A tryptophan sits on a helix of our target, a DUF4275 domain-containing protein from Anaerobacillus, offering its broad ring at a site that also takes in strands and loops. Facing it is a 64-residue minibinder with four helices.

Here is the target: MYKVSNITLIKKIDYCVWNVVFQMDGEQMEYTTDFLYLIKEKKWVFNSLITHELTSVVEGNQCIYCGENKIACFVASKDYQKIKTNVVKNKQFLKEVTDELRLPIEEISSDYLVVNNKAEWEKHAEENRFYGNLLRIKNKNM

And the starting binder: SDEIYERFYVAATIIRRIAARSETEEEARRLSRQVFREVGLEEFIPIFDEFDVAGFMREIKALQ

Co-folded model of the target and the binder:
Amino acid sequence: MYKVSNITLIKKIDYCVWNVVFQMDGEQMEYTTDFLYLIKEKKWVFNSLITHELTSVVEGNQCIYCGENKIACFVASKDYQKIKTNVVKNKQFLKEVTDELRLPIEEISSDYLVVNNKAEWEKHAEENRFYGNLLRIKNKNM
Amino acid sequence: SDEIYERFYVAATIIRRIAARSETEEEARRLSRQVFREVGLEEFIPIFDEFDVAGFMREIKALQ
């Protein structure tokens, strides 16, 4: 279960952040998450926030795991460690990372990124301009 | 944990993915508003509408 059947896209979306889009178990629904290089920790981590890819949702695909046609997939996010394992060992993923993108990813840590408080937000906002901009939006309302 | 910070992190993460994949500012804004609604942050959409989405999309393209 959660066998990666295709890697659709890997794209740099921020400093030290790459987005991966993939399909599982031969289904049409695409899933997406990021892998990130944590500069201070000097390690690659997998973002535990796995969602449906929005184009797949707009196209009307249904998720066989959560049964929804929407962005959030609480089932995929709950099972992210199993999904991460299947993505990082996938031969197509490894080929694209090493051959096409030439990223120095030898191992993605078993740790995961969780940002659920102000201190963690501020830590990432200093190193990520997009998060800093959204923090200003939040602060205008609080 | 502070639930509103977590919801904003979720929204920010997804919107960054949207901005990277969308071809037009209009598409990116429409999908981003949907994200705000879905994660329970609909009241912040008017302030998000002031965000320079086009500039953000250009920054991401410059990373490629």
């Amino acid at each position: 279960m959660y066998k990666v059947s295709n890697i659709t896209l890997i794209k740099k979306i921020d400093y030290c952040v790459w987005n991966v889009v993939f399909q599982m178990d031969g289904e049409q629904m695409e899933y997406t998450t990021d892998f990130l290089y944590l500069i201070k920790e000097k390690k690659w981590v997998f973002n535990s926030l796995i969602t449906h890819e929005l184009t797949s949702v707009v196209e009307g695909n249904q998720c066989i795991y959560c049964g929804e046609n929407k962005i959030a997939c609480f089932v995929a996010s709950k099972d992210y460690q199993k999904i991460k394992t299947n993505v990082v060992k996938n031969k197509q993923f490894l080929k694209e990372v090493t051959d096409e993108l030439r990223l120095p990813i030898e191992e993605i840590s078993s740790d995961y990124l969780v940002v659920n408080n102000k201190a963690e937000w501020e830590k990432h906002a200093e190193e990520n301009r997009f998060y800093g901009n959204l923090l200003r939006i939040k602060n205008k309302n609080m | 944990s502070d639930e509103i910070y977590e919801r904003f992190y979720v929204a920010a993460t997804i919107i960054r993915r949207i901005a990277a994949r969308s071809e037009t500012e209009e598409e990116a804004r429409r999908l981003s508003r949907q994200v705000f609604r879905e994660v329970g942050l609909e009241e912040f959409i008017p302030i998000f509408d002031e965000f320079d989405v086009a500039g953000f999309m250009r920054e991401i393209k410059a990373l490629q």

Every structure and effect below is computed from a prediction of the interface, and none is measured. Each round changes the parent sequence, meaning the best binder so far.

Round 1 sets I4W+F8Q+Y9V against the parent sequence: the variant is predicted to bind far more weakly. On the binder's first helix, Phe8 and Tyr9 both lie against that target tryptophan, Trp121, while Ile4 touches target Met142. The variant has no reliable pose, plausibly because glutamine and valine cannot replace those aromatic faces. The starting sequence stays.

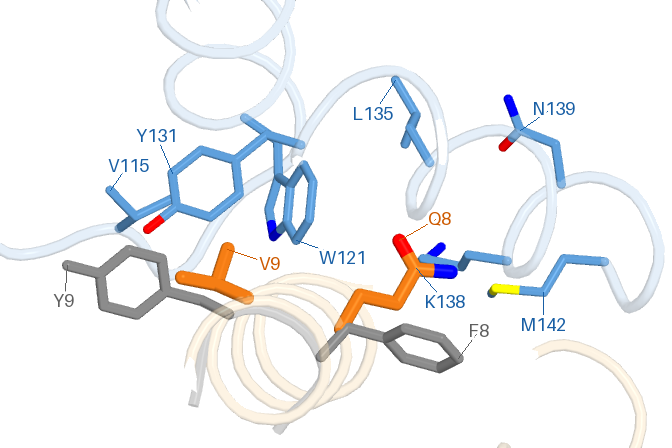
F8Q+Y9V laid onto the parent's pose, with old side chains gray, new ones orange and target residues, including Trp121, Tyr131 and Lys138, blue. Throughout, dashed lines are the polar contacts of just the one model drawn; some don't hold up in repeat predictions, and the text doesn't count them.

Round 2 concerns F8P+R16Y+L63M, and predicted binding worsens sharply. Binder Arg16 normally forms a salt bridge with target Asp14 and a hydrogen bond to target Tyr131, while binder Leu63 rests on target Lys12 and Asp14. Tyrosine lacks the charge, and proline at position 8 may disrupt the helix. Either could explain why no convincing complex emerges.

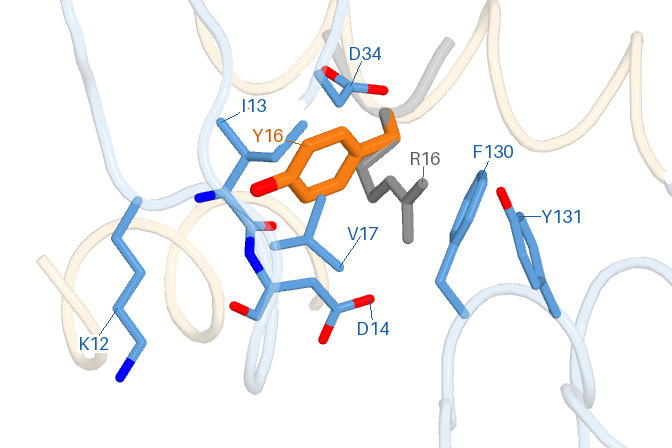
R16Y laid onto the parent's pose, near target Asp14, Asp34 and Tyr131.

A quick pass on round 3, Y5F+Y9N+R16V: it seems to hurt predicted binding badly. The binder gives up the Tyr5 hydroxyl, which can hydrogen-bond to target Lys138, along with the Tyr9 ring and the Arg16 charge. With no dependable pose, these losses cannot be weighed separately.

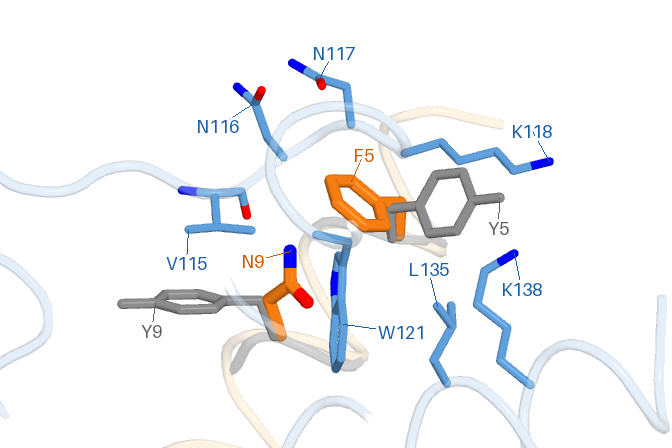
Y5F+Y9N laid onto the parent's pose, near target Val115, Trp121 and Lys138.

In round 4, the predicted affinity conferred by Y5W+V39N+I47V far exceeds that of the parent sequence. Binder Trp5 keeps the tyrosine's packing on target Asn117, Lys118, Trp121 and Lys138. It loses the hydrogen bond to Lys138, but reaches target Leu135 and bonds to Trp121 through its backbone.

On the second helix, Asn39 grazes target Ala72, and on the third, Val47 keeps target Ile137 while trading Asn141 for Lys138. Binder Phe8 also gains target Leu134 and Leu135. Fuller hydrophobic packing is a likely explanation, though no single change can claim it. All three carry forward.

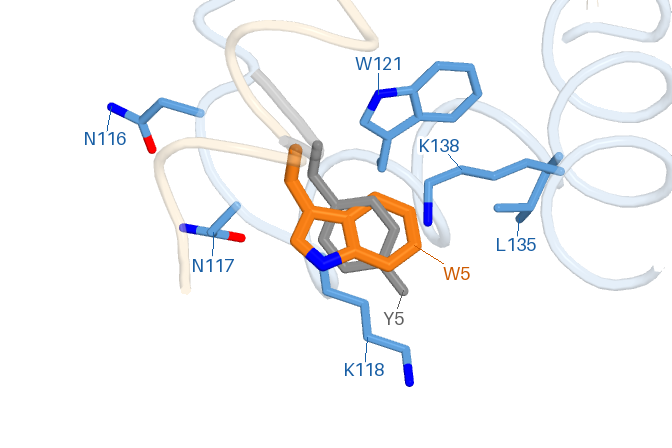
Y5W among target Asn117, Lys118, Trp121, Leu135 and Lys138.

Following R16K+I60Y in round 5, the binder is expected to hold the target far less tightly. Lysine keeps the charge, but may not engage target Asp14 and Tyr131 together as arginine's broad tip does. Tyrosine could also crowd the spot where binder Ile60 brushes target Lys11 and Ile13. There is no trustworthy pose to decide the matter.

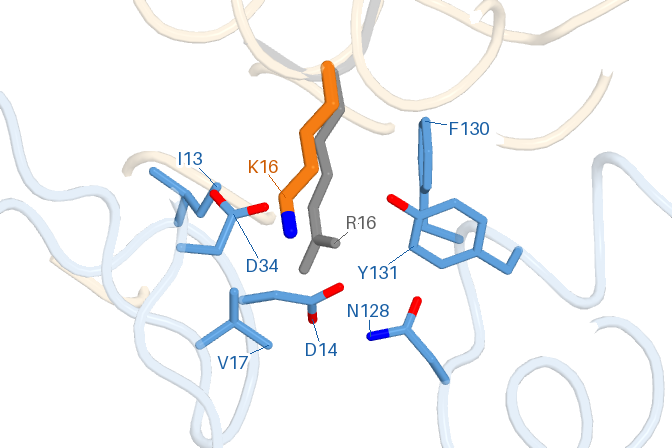
R16K laid onto the parent's pose, near target Asp14, Phe130 and Tyr131.

So, round 6, A12M+N39M versus the parent sequence: modelled binding is much weaker. Binder Ala12 fits against target Trp121 and Tyr131, whereas methionine meets Phe130 and Leu134 instead. Binder Met39 makes no lasting contact, and Trp5 loses target Asn117 and Lys118. The longer side chain at position 12 may be levering the helix out of place.

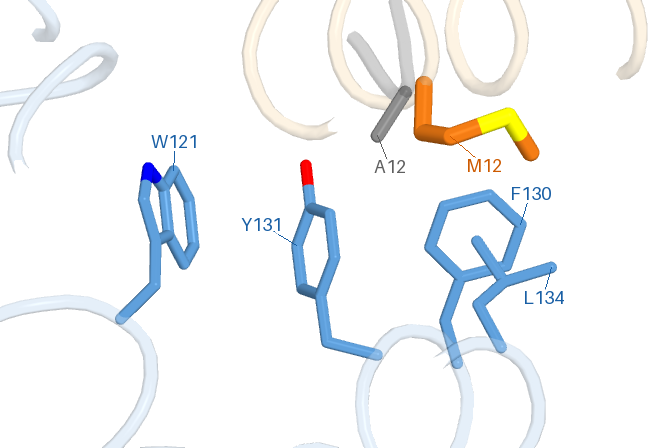
A12M beside target Trp121, Phe130, Tyr131 and Leu134.

In round 7 it is the turn of F8H+Y9K+R17Y, and computed binding falls steeply. Binder Arg17 normally pairs with target Asp34 and hydrogen-bonds to target Thr51 and the backbone of Thr32 and Leu49. Tyrosine is unlikely to reproduce that network, and positions 8 and 9 become more polar beside target Trp121. The variant cannot be placed with confidence.

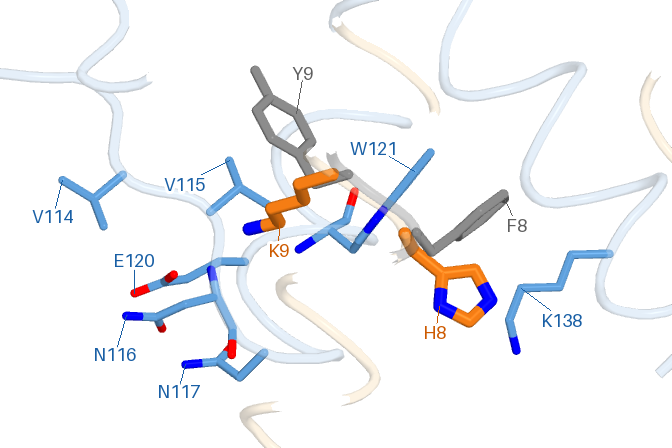
F8H+Y9K laid onto the parent's pose, near target Val115, Trp121 and Lys138.

A quick look at round 8, A12E+E38D: it appears very damaging to predicted binding. Binder Glu38 only skims target Lys70, so suspicion falls on position 12, where a larger, charged side chain would sit against target Trp121 and Tyr131. Without a credible pose, that remains an inference.

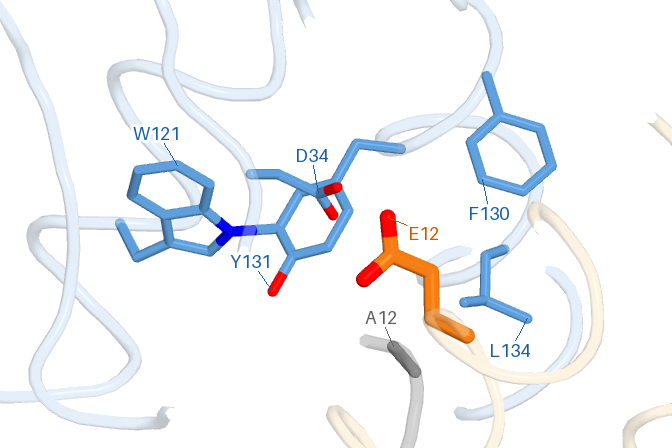
A12E laid onto the parent's pose, near target Trp121, Tyr131 and Leu134.

The modelled affinity of round 9's V10F+R16D+N39Y trails the parent sequence by a long way. Binder Phe10 still touches target Leu49, and Tyr39 settles on target Ala72 and Phe74, but Asp16 keeps none of the arginine's contacts and the binder shifts. A negative charge probably sits poorly near target Asp14.

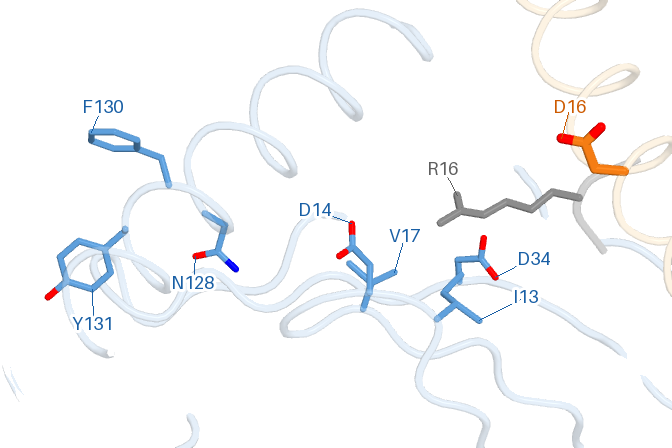
R16D with target Ile13, Asp14, Asp34 and Tyr131.

After I18V+V35S in round 10, the binder is predicted to bind more tightly. Binder Ile18 only brushes target Leu54, whereas valine rests on target Ile71. Binder Ser35 keeps its predecessor's contact with Ile71, and Arg17 adds a hydrogen bond to target Thr32, although Thr13 loses one to target Tyr131. The smaller side chains may let this region settle more comfortably. Both changes join the parent sequence.

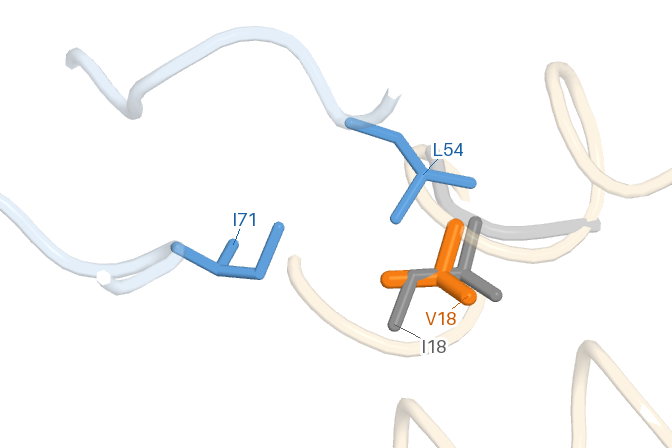
I18V with target Leu54 and Ile71.

Round 11 puts E6Q+E50A+F56L up against the parent sequence: they are predicted to bind about equally. Binder Gln6 still touches target Asn116, and Leu56 still touches target Phe130. Alanine at position 50 gives up a salt bridge to target Lys140 and a hydrogen bond to target Asn141, suggesting that these links are dispensable or their loss is offset. The parent is unchanged.

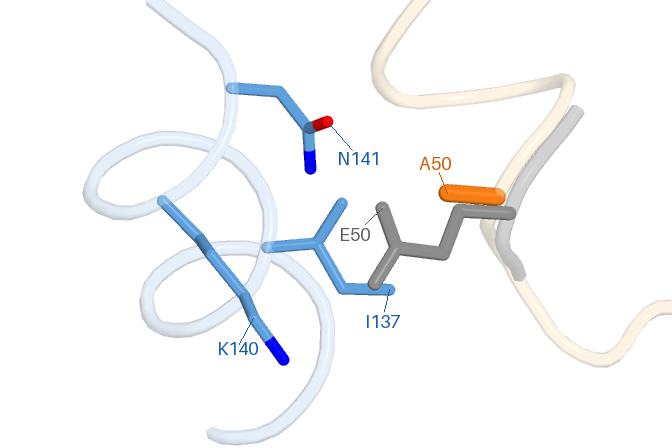
E50A beside target Ile137, Lys140 and Asn141.

Round 12 is about E6Q+F48L+E50A, and predicted binding improves. This time binder Gln6 hydrogen-bonds to the backbone of target Asn116, and Ala50 rests on target Ile137. Binder Tyr9 regains a contact with target His124, and Thr13 its bond to target Tyr131.

The difference from round 11 is leucine at position 48 and the retained Phe56. Neither the old nor the new side chain at 48 touches the target steadily, so any contribution is probably indirect. All three changes carry forward.

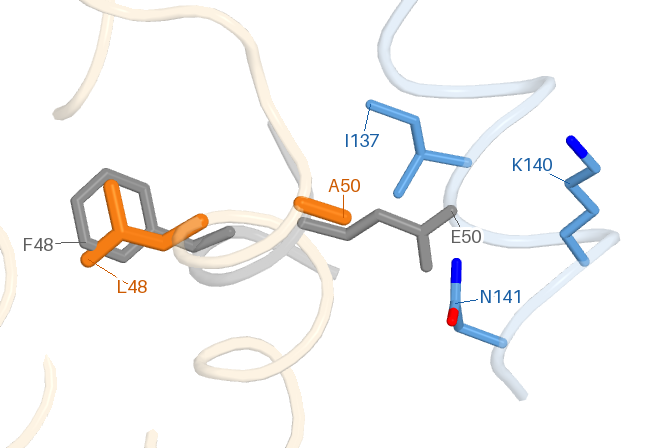
F48L+E50A with target Ile137, Lys140 and Asn141.

A quick pass on round 13, F8K+Y9I: it seems to cost a great deal of predicted binding. Binder Phe8 lies among target Trp121, Leu134, Leu135 and Lys138. Binder Tyr9 hydrogen-bonds to target Asn47 and fits against Leu49, Val115, Trp121, His124 and Tyr131. Changing just this pair leaves no reliable pose, which suggests that at least one of the rings is important.

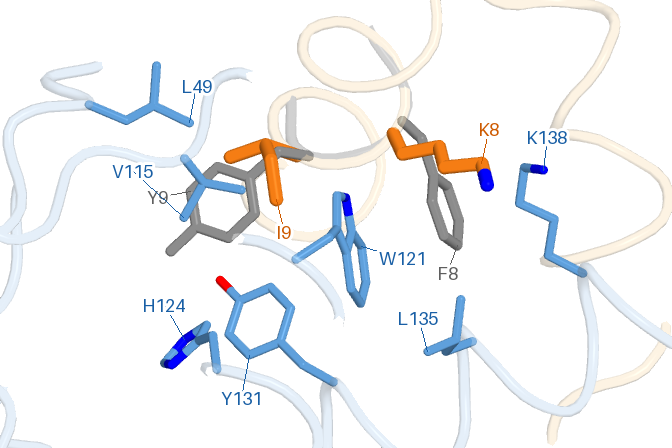
F8K+Y9I laid onto the parent's pose, near target Trp121, Tyr131 and Lys138.

In round 14, the computed affinity with W5Y+Q6D falls far below that of the parent sequence. Binder position 5 leaves the target's Trp121 patch for Ser48, Leu49, Phe74 and Ser77. Position 6 swaps its bond to target Asn116 for a backbone pairing with target Val115, and binder Ala12 loses Trp121. The start of the helix appears to be seated differently, though which change drives this is unclear.

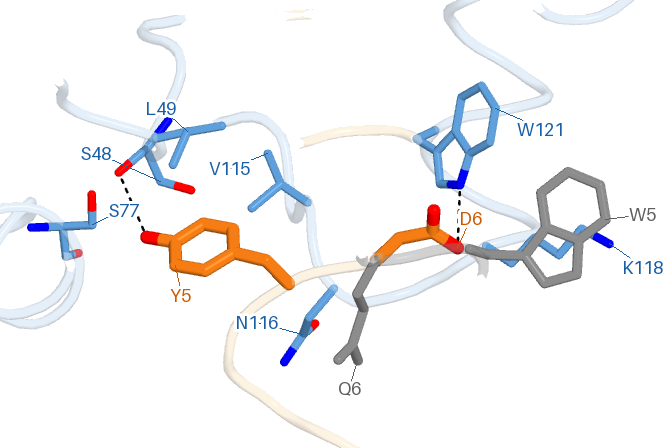
W5Y+Q6D with the old binder laid onto the new pose, showing target Ser48, Ser77, Val115 and Trp121.

Following S35G+L63F in round 15, expect the modelled binder to bind less tightly. On the fourth helix, Phe63 keeps target Lys12, Ile13 and Asp14 and adds Tyr15. However, binder Gly35 scarcely reaches target Ile71, and Arg16 loses Ile13. Glycine may loosen the second helix, or the new ring may displace its neighbors.

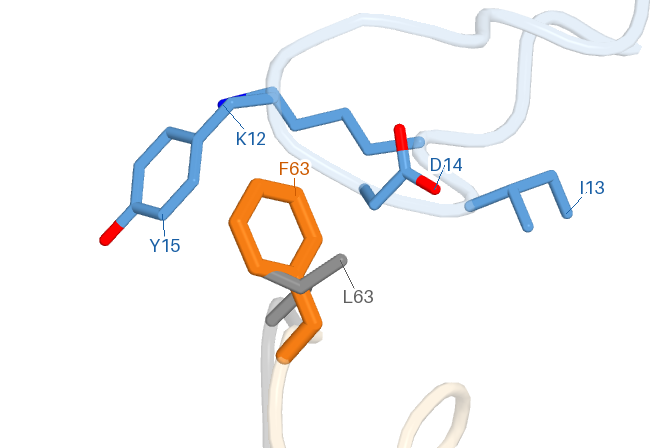
L63F against target Lys12, Ile13, Asp14 and Tyr15.

So, round 16, D2E+W5Y+F56Y versus the parent sequence: predicted binding is about the same. Here binder Tyr5 stays on target Trp121, though it loses Leu135 and Lys138. Binder Glu2 and Tyr56 add hydrogen bonds to the target backbone at Lys118 and Ile13 respectively, which may compensate. Tyrosine can evidently serve at position 5, so round 14 may reflect Asp6 or the combination. The parent stays.

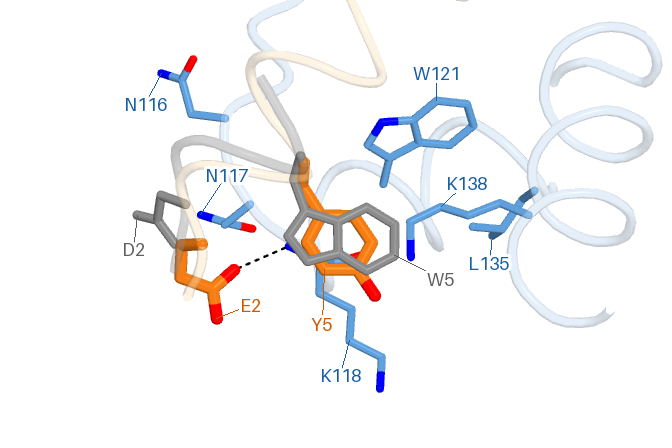
D2E+W5Y near target Asn117, Lys118 and Trp121.

Round 17 brings F8M+Y9E+R16L, and modelled binding worsens greatly. Both rings beside target Trp121 are gone, as is the charge of binder Arg16, which in this parent pairs with target Asp34. No convincing pose remains, suggesting that hydrophobic stand-ins at 8 and 16 are not enough alongside a glutamate at 9.

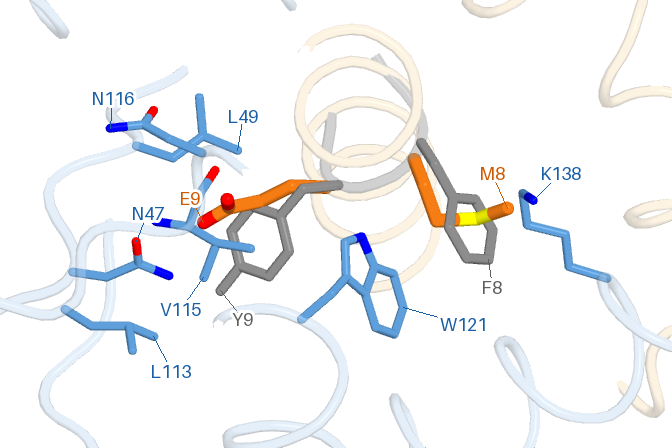
F8M+Y9E laid onto the parent's pose, near target Asn47, Leu49 and Trp121.

A quick look at round 18, A20G+E43R+I60V: it seems to hurt computed binding severely. The local contacts do not explain why. Binder Gly20 keeps the backbone bond to target Lys11, Arg43 grazes target Met142 as glutamate does, and Val60 rests on target Ile13. Farther away, binder Gln6 loses its bond to target Asn116, and Tyr9 loses target Leu49.

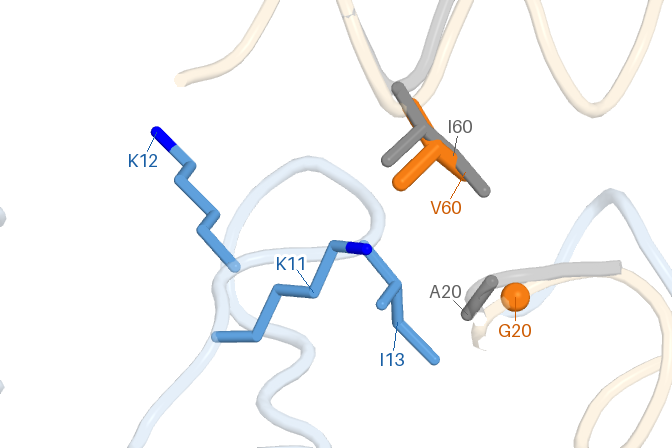
A20G+I60V beside target Lys11, Lys12 and Ile13.

In round 19, the predicted affinity conferred by D2T+A12V+I60W lags far behind that of the parent sequence. In the parent, binder Asp2 touches target Asn117, and Ile60 skims the target strand from Lys11 to Ile13. Tryptophan may be too large there, and branched valine may crowd Ala12's place against target Trp121 and Tyr131. The pose is too uncertain to tell.

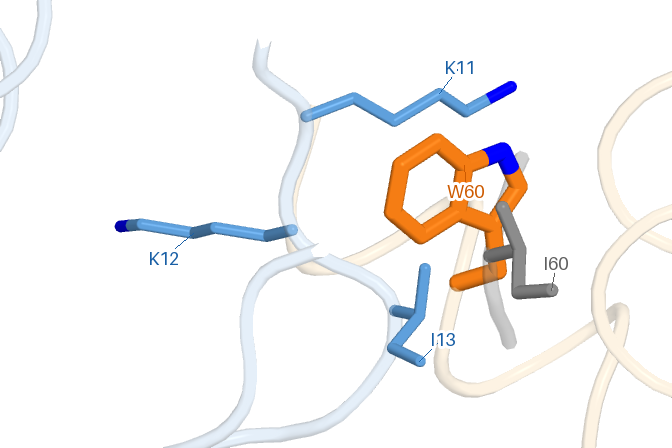
I60W laid onto the parent's pose, near target Lys11, Lys12 and Ile13.

The best design is therefore the one from round 12, carrying Y5W+E6Q+I18V+V35S+V39N+I47V+F48L+E50A. Its interface is modelled with confidence, and it is predicted to bind far better than the starting binder.

Its sequence is: SDEIWQRFYVAATIIRRVAARSETEEEARRLSRQSFRENGLEEFIPVLDAFDVAGFMREIKALQ

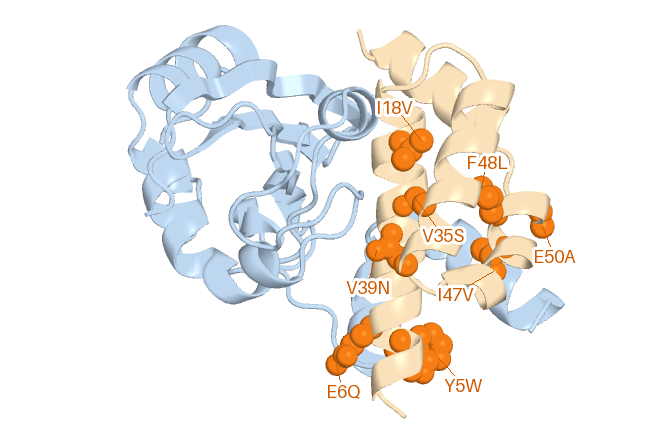
The whole final complex, with the target pale blue, the binder pale orange and side chains that differ from the start as orange spheres.

What does this target want? The predictions favor a first helix with an aromatic stretch followed by a positively charged one. Binder Trp5, Phe8 and Tyr9 gather around target Trp121, with tyrosine workable at position 5 in some company. Small Ala12 fits against the target's rings, while binder Arg16 and Arg17 pair with target Asp34, and Arg21 with target Glu53. In support, the favored binder has glutamine at 6, compact side chains at 18, 35, 47 and 50, and Phe51 and Phe56 against target Phe130.

The predictions argue against losing the rings at 8 and 9, replacing Arg16 even with lysine, enlarging position 12, putting a bulky ring at 60, or introducing glycine or proline into the helices. Each of these came with other changes, so the firmest lessons are the ones that recur most: keep positions 8 and 9 aromatic, 12 small and 16 arginine.